# A helical minibinder against the phosphatase SixA

The target is the phosphohistidine phosphatase SixA from Candidatus Altarchaeales, possibly a single domain of the protein. All structures and binding effects described here come from computation, not from experiment.

Target sequence: MEIYIVRHGEALERDIDELRELSEKGKKQAKKAGEKLKNLNVTVDEIFSSTLTRAIQTAKIIAKELRFEKEIKITGLLNPLANPDEILNHLNYIDKDKILLVGHQPFLGNLLQGFGIFDIEIKKGNLCRIEIKDRKCEKLI

Starting design: QKRPLTKEEFDKAYAKLKAVAERLLKHVEAAEAKGEYKPEFAEVEKLSYKGLIPIFDLAYEQGNYAVIEYYYDALRN

Modelled complex:
Amino acid sequence: MEIYIVRHGEALERDIDELRELSEKGKKQAKKAGEKLKNLNVTVDEIFSSTLTRAIQTAKIIAKELRFEKEIKITGLLNPLANPDEILNHLNYIDKDKILLVGHQPFLGNLLQGFGIFDIEIKKGNLCRIEIKDRKCEKLI
Amino acid sequence: QKRPLTKEEFDKAYAKLKAVAERLLKHVEAAEAKGEYKPEFAEVEKLSYKGLIPIFDLAYEQGNYAVIEYYYDALRN
């Protein structure tokens, strides 16, 4: 299984945190992540996003770049306060080869630590590929 | 080097953390009741939010700035 992780793009400020939308810069960051995957000829079997608006918008922009026509799976298992073990447990039960996760920091860093991967800086809009079998992470953006 | 939170900042961070967790719990419960959410995700999410709220309340009651700051920074990122 290959897992692609992306940190949502830059978001605007709002009183209700979970509803903060992507800025124009955040939308460009999401598009750049989608373009990178497209240029590498990557196809994904599933796209998962946190329930927060900024992550959903990031996932939708990437899905558009990839011409991904399936439903994006929105789940609180990727939310900022979630335990990464829960989404990883879910992924163990699906028979899919390539998965995209759209999430947050420090959640994505904690997920990498579960594979023994440290010292990867994940800025907003950054994209990484994780090869589960080899416990390798490559930063693509 | 990050400076300690003021009391006002600590109170505000706690209030925001609790409000977000409560809203997310209510959202999951409402979506599940309408059949709009997969049961396997809903139960895990409800347990997560239900578990976090007492952690925030206890940390706040004990004046544990480090715990409140950690979760508040995580939420904002």

The binder has 77 residues and three helices. On helix 1, Arg23 forms a salt bridge with target Glu18. Helix 2 rests Phe41 and Val44 against target Leu77 and its neighbours, and Leu52 against Leu81, while Glu45 and Tyr49 donate or accept hydrogen bonds. Helix 3 leads to the terminal Asn77, which lies beside target Gln105 and hydrogen-bonds through its backbone to His8.

Each trial alters the reference, meaning the best design so far, and is compared with it. The starting design is the first reference.

## Trial 1: N77S

With the reference as the baseline, N77S lowers predicted affinity. The binder's Asn77 touches target His8 and Gln105, and the shorter serine may fill this space less well. The variant cannot be placed reliably on the target, so that explanation is tentative. The change is dropped.

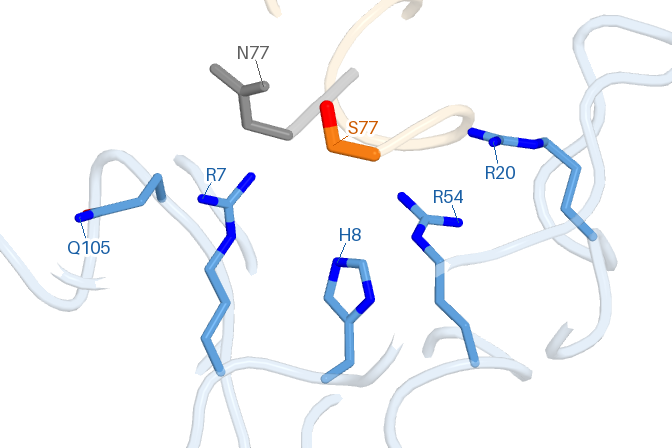
N77S beside target Arg7, His8 and Gln105, with the old side chain gray, the new one orange and the target's residues blue. The close-ups each come from a single predicted structure, whose polar contacts are dashed; the text goes by what most predictions agree on, which may be fewer bonds.

## Trial 2: F41Q and N77E

Introduced together, F41Q and N77E compromise the computed affinity. The first removes an aromatic ring from target Thr75, Leu77 and His90, and the second adds negative charge near His8. No dependable pose emerges, and the effects cannot be separated. The starting design remains the reference.

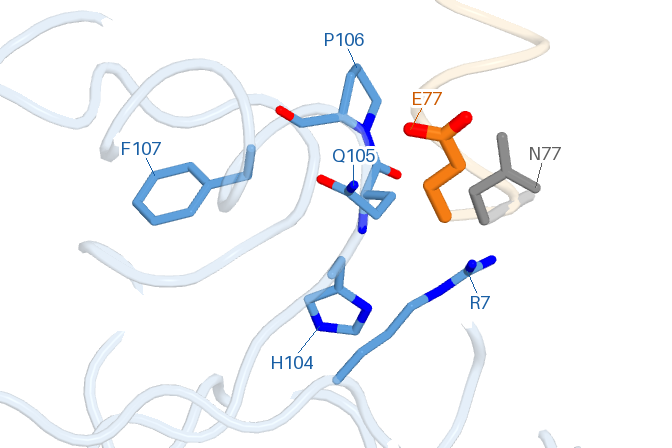
N77E laid onto the earlier pose, near target Arg7, His104 and Gln105.

## Trial 3: R23M and L24F

With R23M and L24F, predicted binding persists about unchanged. On helix 1, Met23 gives up the salt bridge to target Glu18 but still lies against that residue. Phe24 meets target Leu52 and Asn79, whereas the leucine met Glu18, and binder Tyr49 gains a hydrogen bond to the Gly76 backbone. Gains and losses may cancel. Neither change is kept.

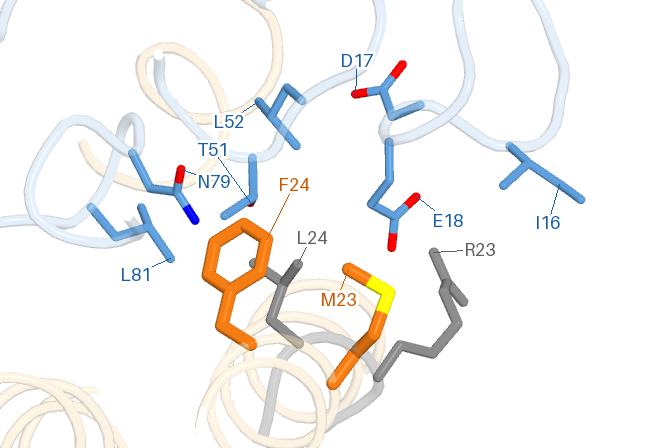
R23M and L24F near target Glu18, Leu52 and Asn79.

## Trial 4: L24M, F41Q, I55K and N77E

L24M, F41Q, I55K and N77E make a better binder in the prediction. Glu77 forms a salt bridge with target Arg7, hydrogen-bonds to His8 and nestles against His104 and Gln105, while its backbone bonds to Arg20 and Arg54. A carboxylate is a natural match for this cluster of arginines and histidines. Met24 only grazes the target, Gln41 loses the phenylalanine's contacts, and Lys55, like the isoleucine before it, makes no lasting contact.

Glu77 is the most visible gain, yet it cannot take sole credit, because F41Q and N77E fared worse without the other two changes. All four enter the new reference.

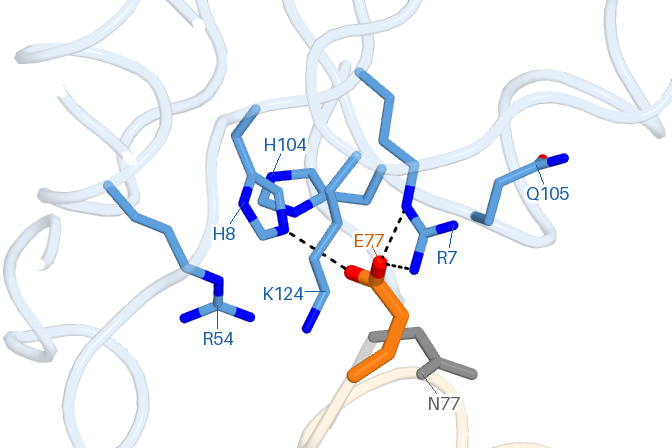
N77E among target Arg7, His8, Arg54 and His104.

## Trial 5: V44I

The computed verdict on V44I is that binding holds steady. Valine and isoleucine at this helix 2 position both touch target Leu77, so the extra carbon appears to add little. Val44 stays.

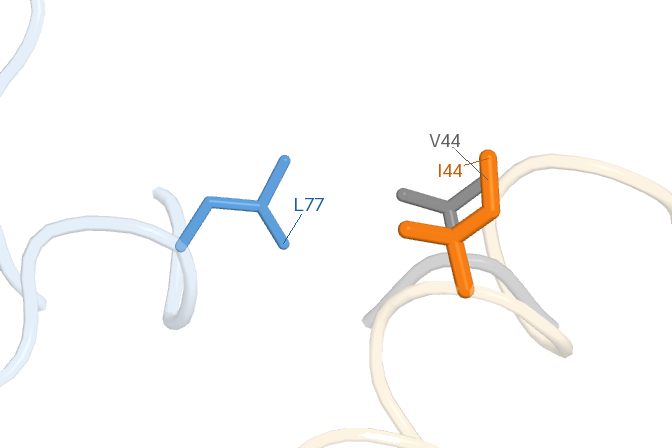
V44I next to target Leu77.

## Trial 6: S48Y and A74Q

Against the reference, S48Y and A74Q sharply lower predicted affinity. Binder Ser48 skims target Gly76 and Glu86, and Ala74 sits against Pro106. Larger side chains could crowd either spot, but the variant has no trustworthy pose to show which. Both are discarded.

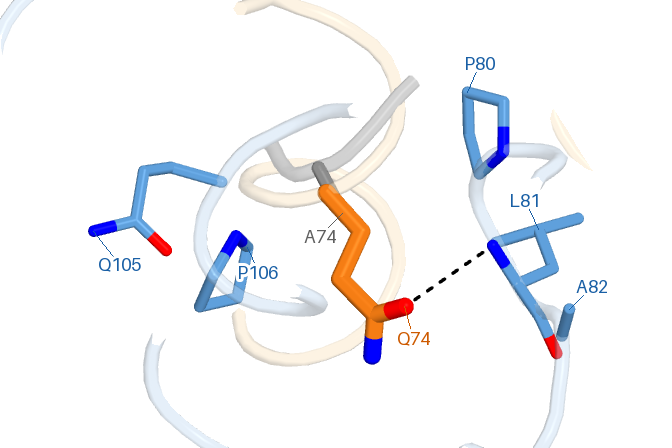
A74Q near target Leu81, Gln105 and Pro106.

## Trial 7: R23N

Introduced into the binder, R23N gives a poorer computed affinity. The salt bridge to target Glu18 disappears, and Asn23 finds no regular partner. Small contact gains on helix 2 accompany the loss of binder Leu75's contact with Asp17. Since the longer Met23 kept touching Glu18 in a variant that held level, reach may matter here as well as charge. Arg23 is retained.

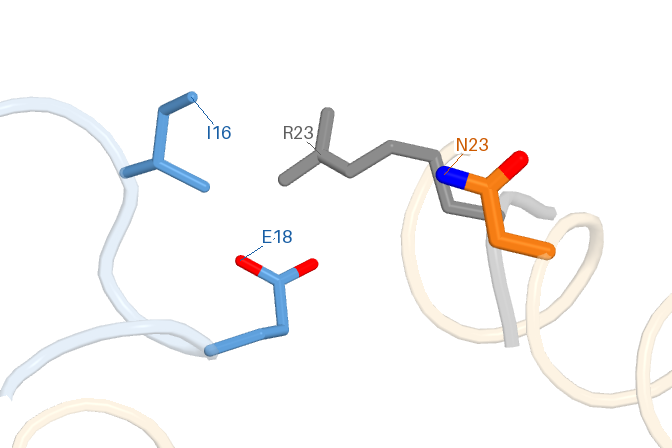
R23N near target Ile16 and Glu18.

## Trial 8: M24Q, Y49M, A74K and R76K

With M24Q, Y49M, A74K and R76K, modelled binding stays about the same. The binder, however, adopts a different pose. Gln24 now meets target Ile16 and Leu19, Met49 trades a hydrogen bond with Asn79 for contact with Leu19, and Lys74 lies by Asp17, away from Pro106. Lys76 lacks the arginine's backbone bond to Arg20. This says little about how these residues would suit the original pose, and none is adopted.

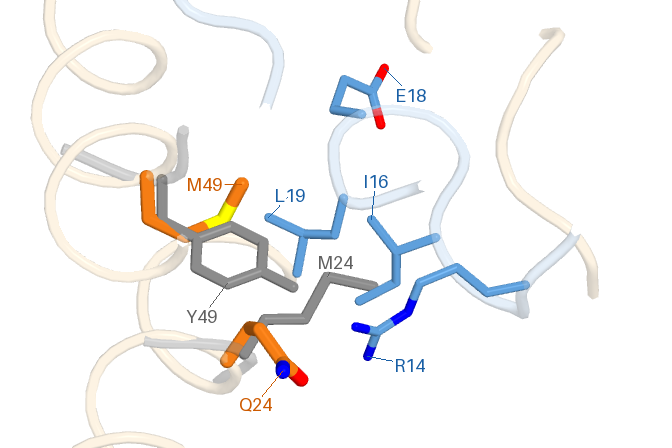
M24Q and Y49M near target Ile16, Glu18 and Leu19, with the old binder laid onto the new pose.

## Trial 9: E45S and L52I

E45S and L52I yield a worse predicted binder. In the reference, Glu45 hydrogen-bonds to target Thr75 and the Gly76 backbone, and Leu52 leans on Leu81. Serine is probably too short for those bonds, and isoleucine reshapes the hydrophobic contact. The variant's placement is uncertain and either change could be responsible, so both are left behind.

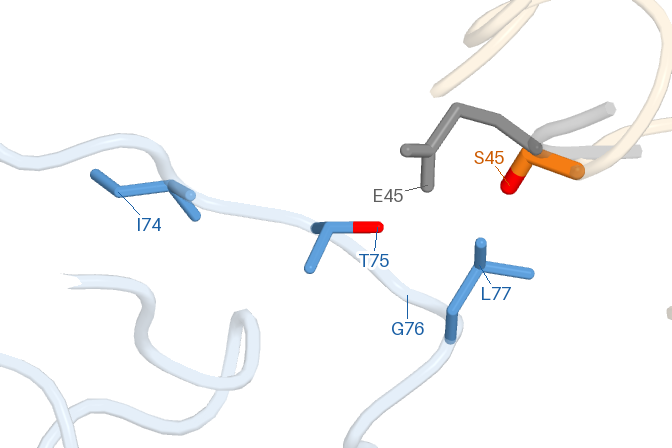
E45S laid onto the earlier pose, beside target Thr75, Gly76 and Leu77.

## Trial 10: Y71F

For Y71F, the predicted verdict is no real change in binding. This helix 3 ring rests on target Leu81 with or without its hydroxyl, which suggests that the ring supplies the useful contact. Binder Glu77 loses its backbone bond to Arg20 at no evident cost. The reference keeps Tyr71.

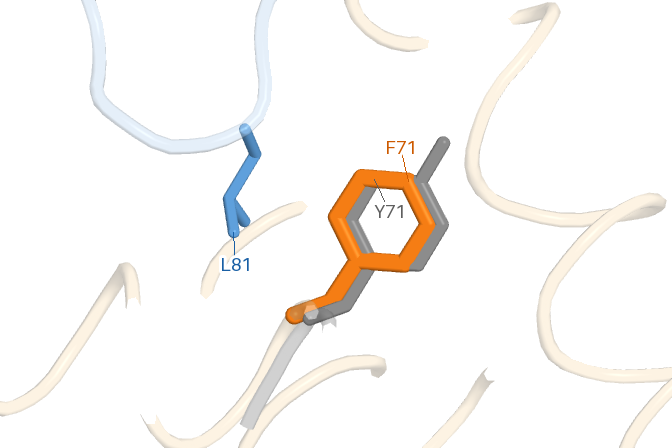
Y71F against target Leu81.

## Trial 11: V67A

Relative to the reference, V67A raises predicted affinity. Neither valine nor alanine at this helix 3 position stays in touch with the target. Elsewhere, binder Lys16 gains a salt bridge to target Asp15 and contact with Ile16, while Leu17, Tyr70 and Leu75 lose contacts with Leu81, Asn110 and Asp17, respectively. The smaller residue may let the helices settle differently, though the contacts do not establish a cause. Ala67 joins the reference.

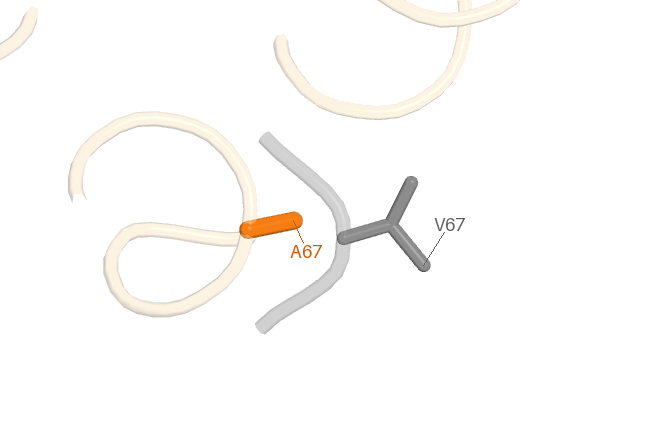
V67A, with no target residue close enough to be drawn.

## Trial 12: V20K and Y72W

Introduced as a pair, V20K and Y72W severely compromise the computed affinity. Binder Val20 and Tyr72 both touch target Ile16, and Tyr72 also hydrogen-bonds to Asp15. Lysine brings charge to a hydrophobic contact, while tryptophan adds bulk and removes the hydroxyl. Either could disturb the hold on this loop, but no credible pose is available. The pair is dropped.

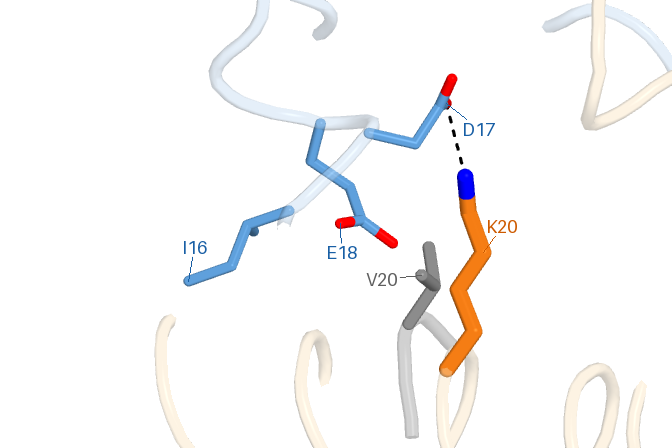
V20K near target Ile16, Asp17 and Glu18.

## Trial 13: L17M, R23M, E45S and E77Y

With L17M, R23M, E45S and E77Y, predicted binding deteriorates greatly. Binder Leu17 only brushes target Ile16, but the other changes remove side chains that bond to Glu18, Thr75 and the pocket around Arg7. A bulky, neutral tyrosine seems a poor substitute for Glu77 there. With four changes and no settled pose, blame cannot be assigned, and the reference stands.

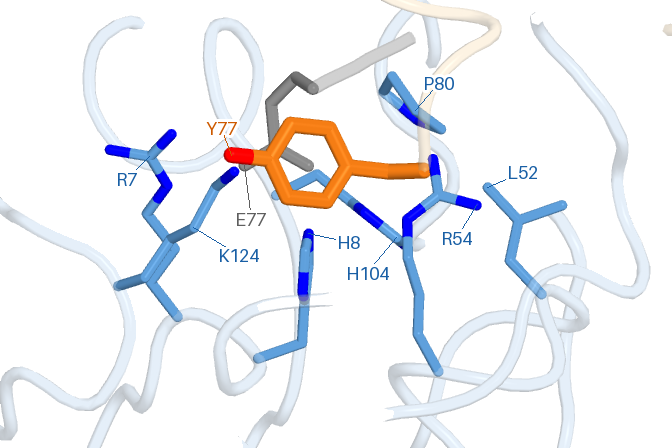
E77Y laid onto the earlier pose, among target Arg7, His8, Arg54 and His104.

## Trial 14: V44I

V44I, now in the Ala67 background, brings no clear change in predicted binding. The contact with target Leu77 is preserved, and a new salt bridge from binder Arg76 to Glu13 gives no apparent advantage. Val44 again stays.

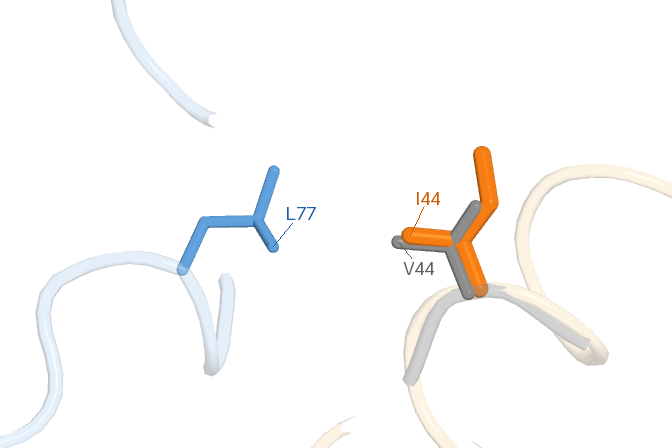
V44I beside target Leu77.

## Trial 15: E45R, Y49L, F56I and Y72L

The computed verdict on E45R, Y49L, F56I and Y72L is much worse binding. Binder position 45 reverses its charge beside target Thr75 and Gly76. The leucines cannot make the hydrogen bonds from Tyr49 to Thr51 and Asn79 or from Tyr72 to Asp15, and Ile56 removes a ring from Leu81. The model finds no convincing arrangement, leaving the individual costs unknown. All four are discarded.

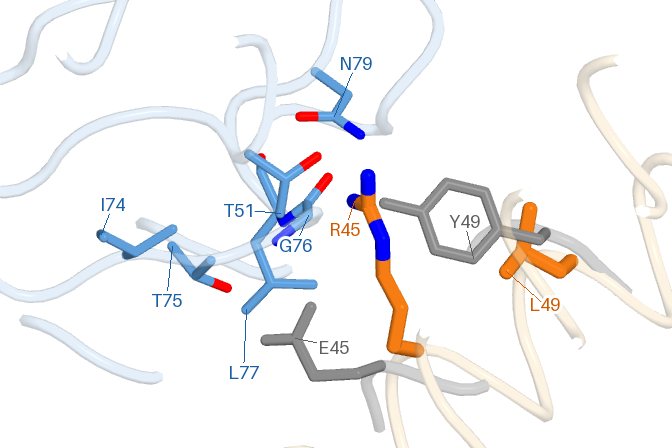
E45R and Y49L laid onto the earlier pose, near target Thr51, Thr75, Gly76 and Asn79.

## Trial 16: K16I, L17M, L75Y and R76W

Compared with the reference, K16I, L17M, L75Y and R76W greatly lower predicted affinity. Isoleucine cannot reproduce binder Lys16's salt bridge to target Asp15, and Met17 alters a marginal contact with Ile16. Large rings replace Leu75 and Arg76, whose backbones bond to target Arg54 and Arg20. Crowding near the binder's terminus is plausible, though the pose is too uncertain to confirm it. None is kept.

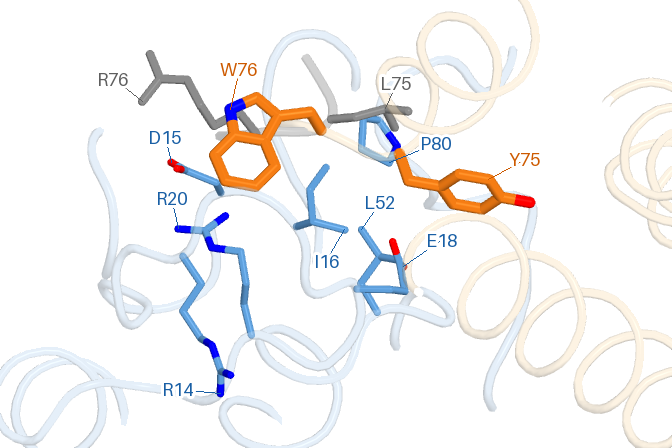
L75Y and R76W near target Ile16, Arg20, Leu52 and Pro80.

## Trial 17: Q41F

Introduced alone, Q41F weakens the computed affinity. The restored phenylalanine touches target His90, where glutamine had no consistent contact, but does not recover its original contacts with Thr75 and Leu77. Binder Met24 also loses touch with target Leu52. The ring may suit this version of the interface less well than a polar side chain does. Gln41 remains.

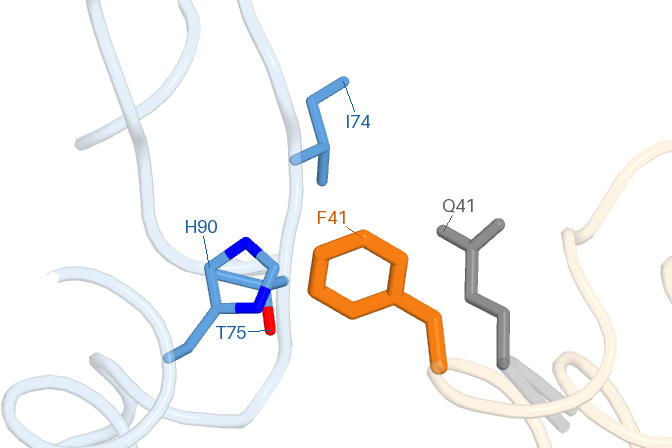
Q41F near target Ile74, Thr75 and His90.

## Trial 18: Y49A and P54K

With Y49A and P54K, predicted binding improves. Ala49 gives up the tyrosine's hydrogen bonds to target Thr51 and Asn79, and position 54 stays clear of the target before and after. Binder His27 gains contact with Glu18, while Leu75 loses Leu81 and Glu77 loses a bond to the Gln105 backbone. These contacts do not readily explain the gain. Replacing a proline may regularize helix 2, and alanine also favors helices, but the two changes are not separated. Both are carried forward.

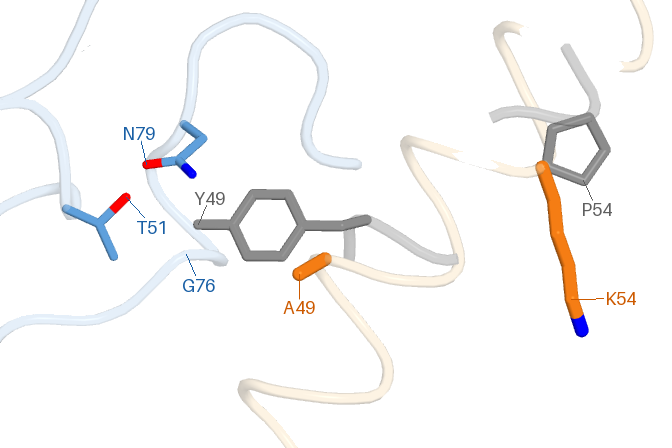
Y49A and P54K, with target Thr51, Gly76 and Asn79.

## The resulting design

The best design overall carries L24M, F41Q, Y49A, P54K, I55K, V67A and N77E. It is predicted to bind far better than the starting design, and its interface is modelled with confidence.

Final sequence: QKRPLTKEEFDKAYAKLKAVAERMLKHVEAAEAKGEYKPEQAEVEKLSAKGLIKKFDLAYEQGNYAAIEYYYDALRE

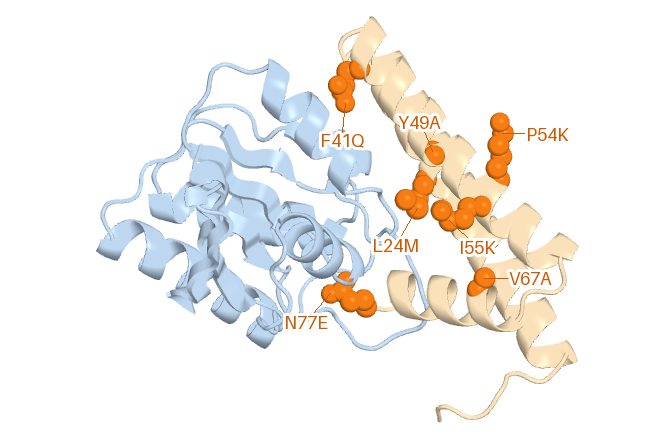
The whole final complex, with the target pale blue, the binder pale orange and the side chains that differ from the start as orange spheres.

## What this target wants from a binder

The predictions favor an acidic terminal residue, Glu77, in the pocket formed by target Arg7, His8, Arg54, His104 and Gln105, supported by backbone hydrogen bonds from Leu75 and Arg76. Its benefit depends on the rest of the binder.

Along the target's loop from Asp15 to Glu18, they favor long basic side chains at binder positions 16 and 23, with Tyr72 bonding to Asp15 and His27 to Glu18. Binder Leu17, Val20, Tyr72 and Leu75 cover target Ile16. A second hydrophobic patch, target Leu81 and Pro106, is met by Leu52, Phe56, Tyr70, Tyr71 and the small Ala74. Glu45 bonds to target Thr75 and Gly76. Position 44 accepts valine or isoleucine, and position 71 tyrosine or phenylalanine.

The predictions argue against a short residue at 23, serine at 77 and restoring Phe41. Variants that alter Glu45, or add bulk or charge at 20, 48, 72 or 75, also fare poorly, although only combined changes test those positions. Positions without direct contact deserve attention too: the modelled interface benefits from Ala67, and from Ala49 together with Lys54.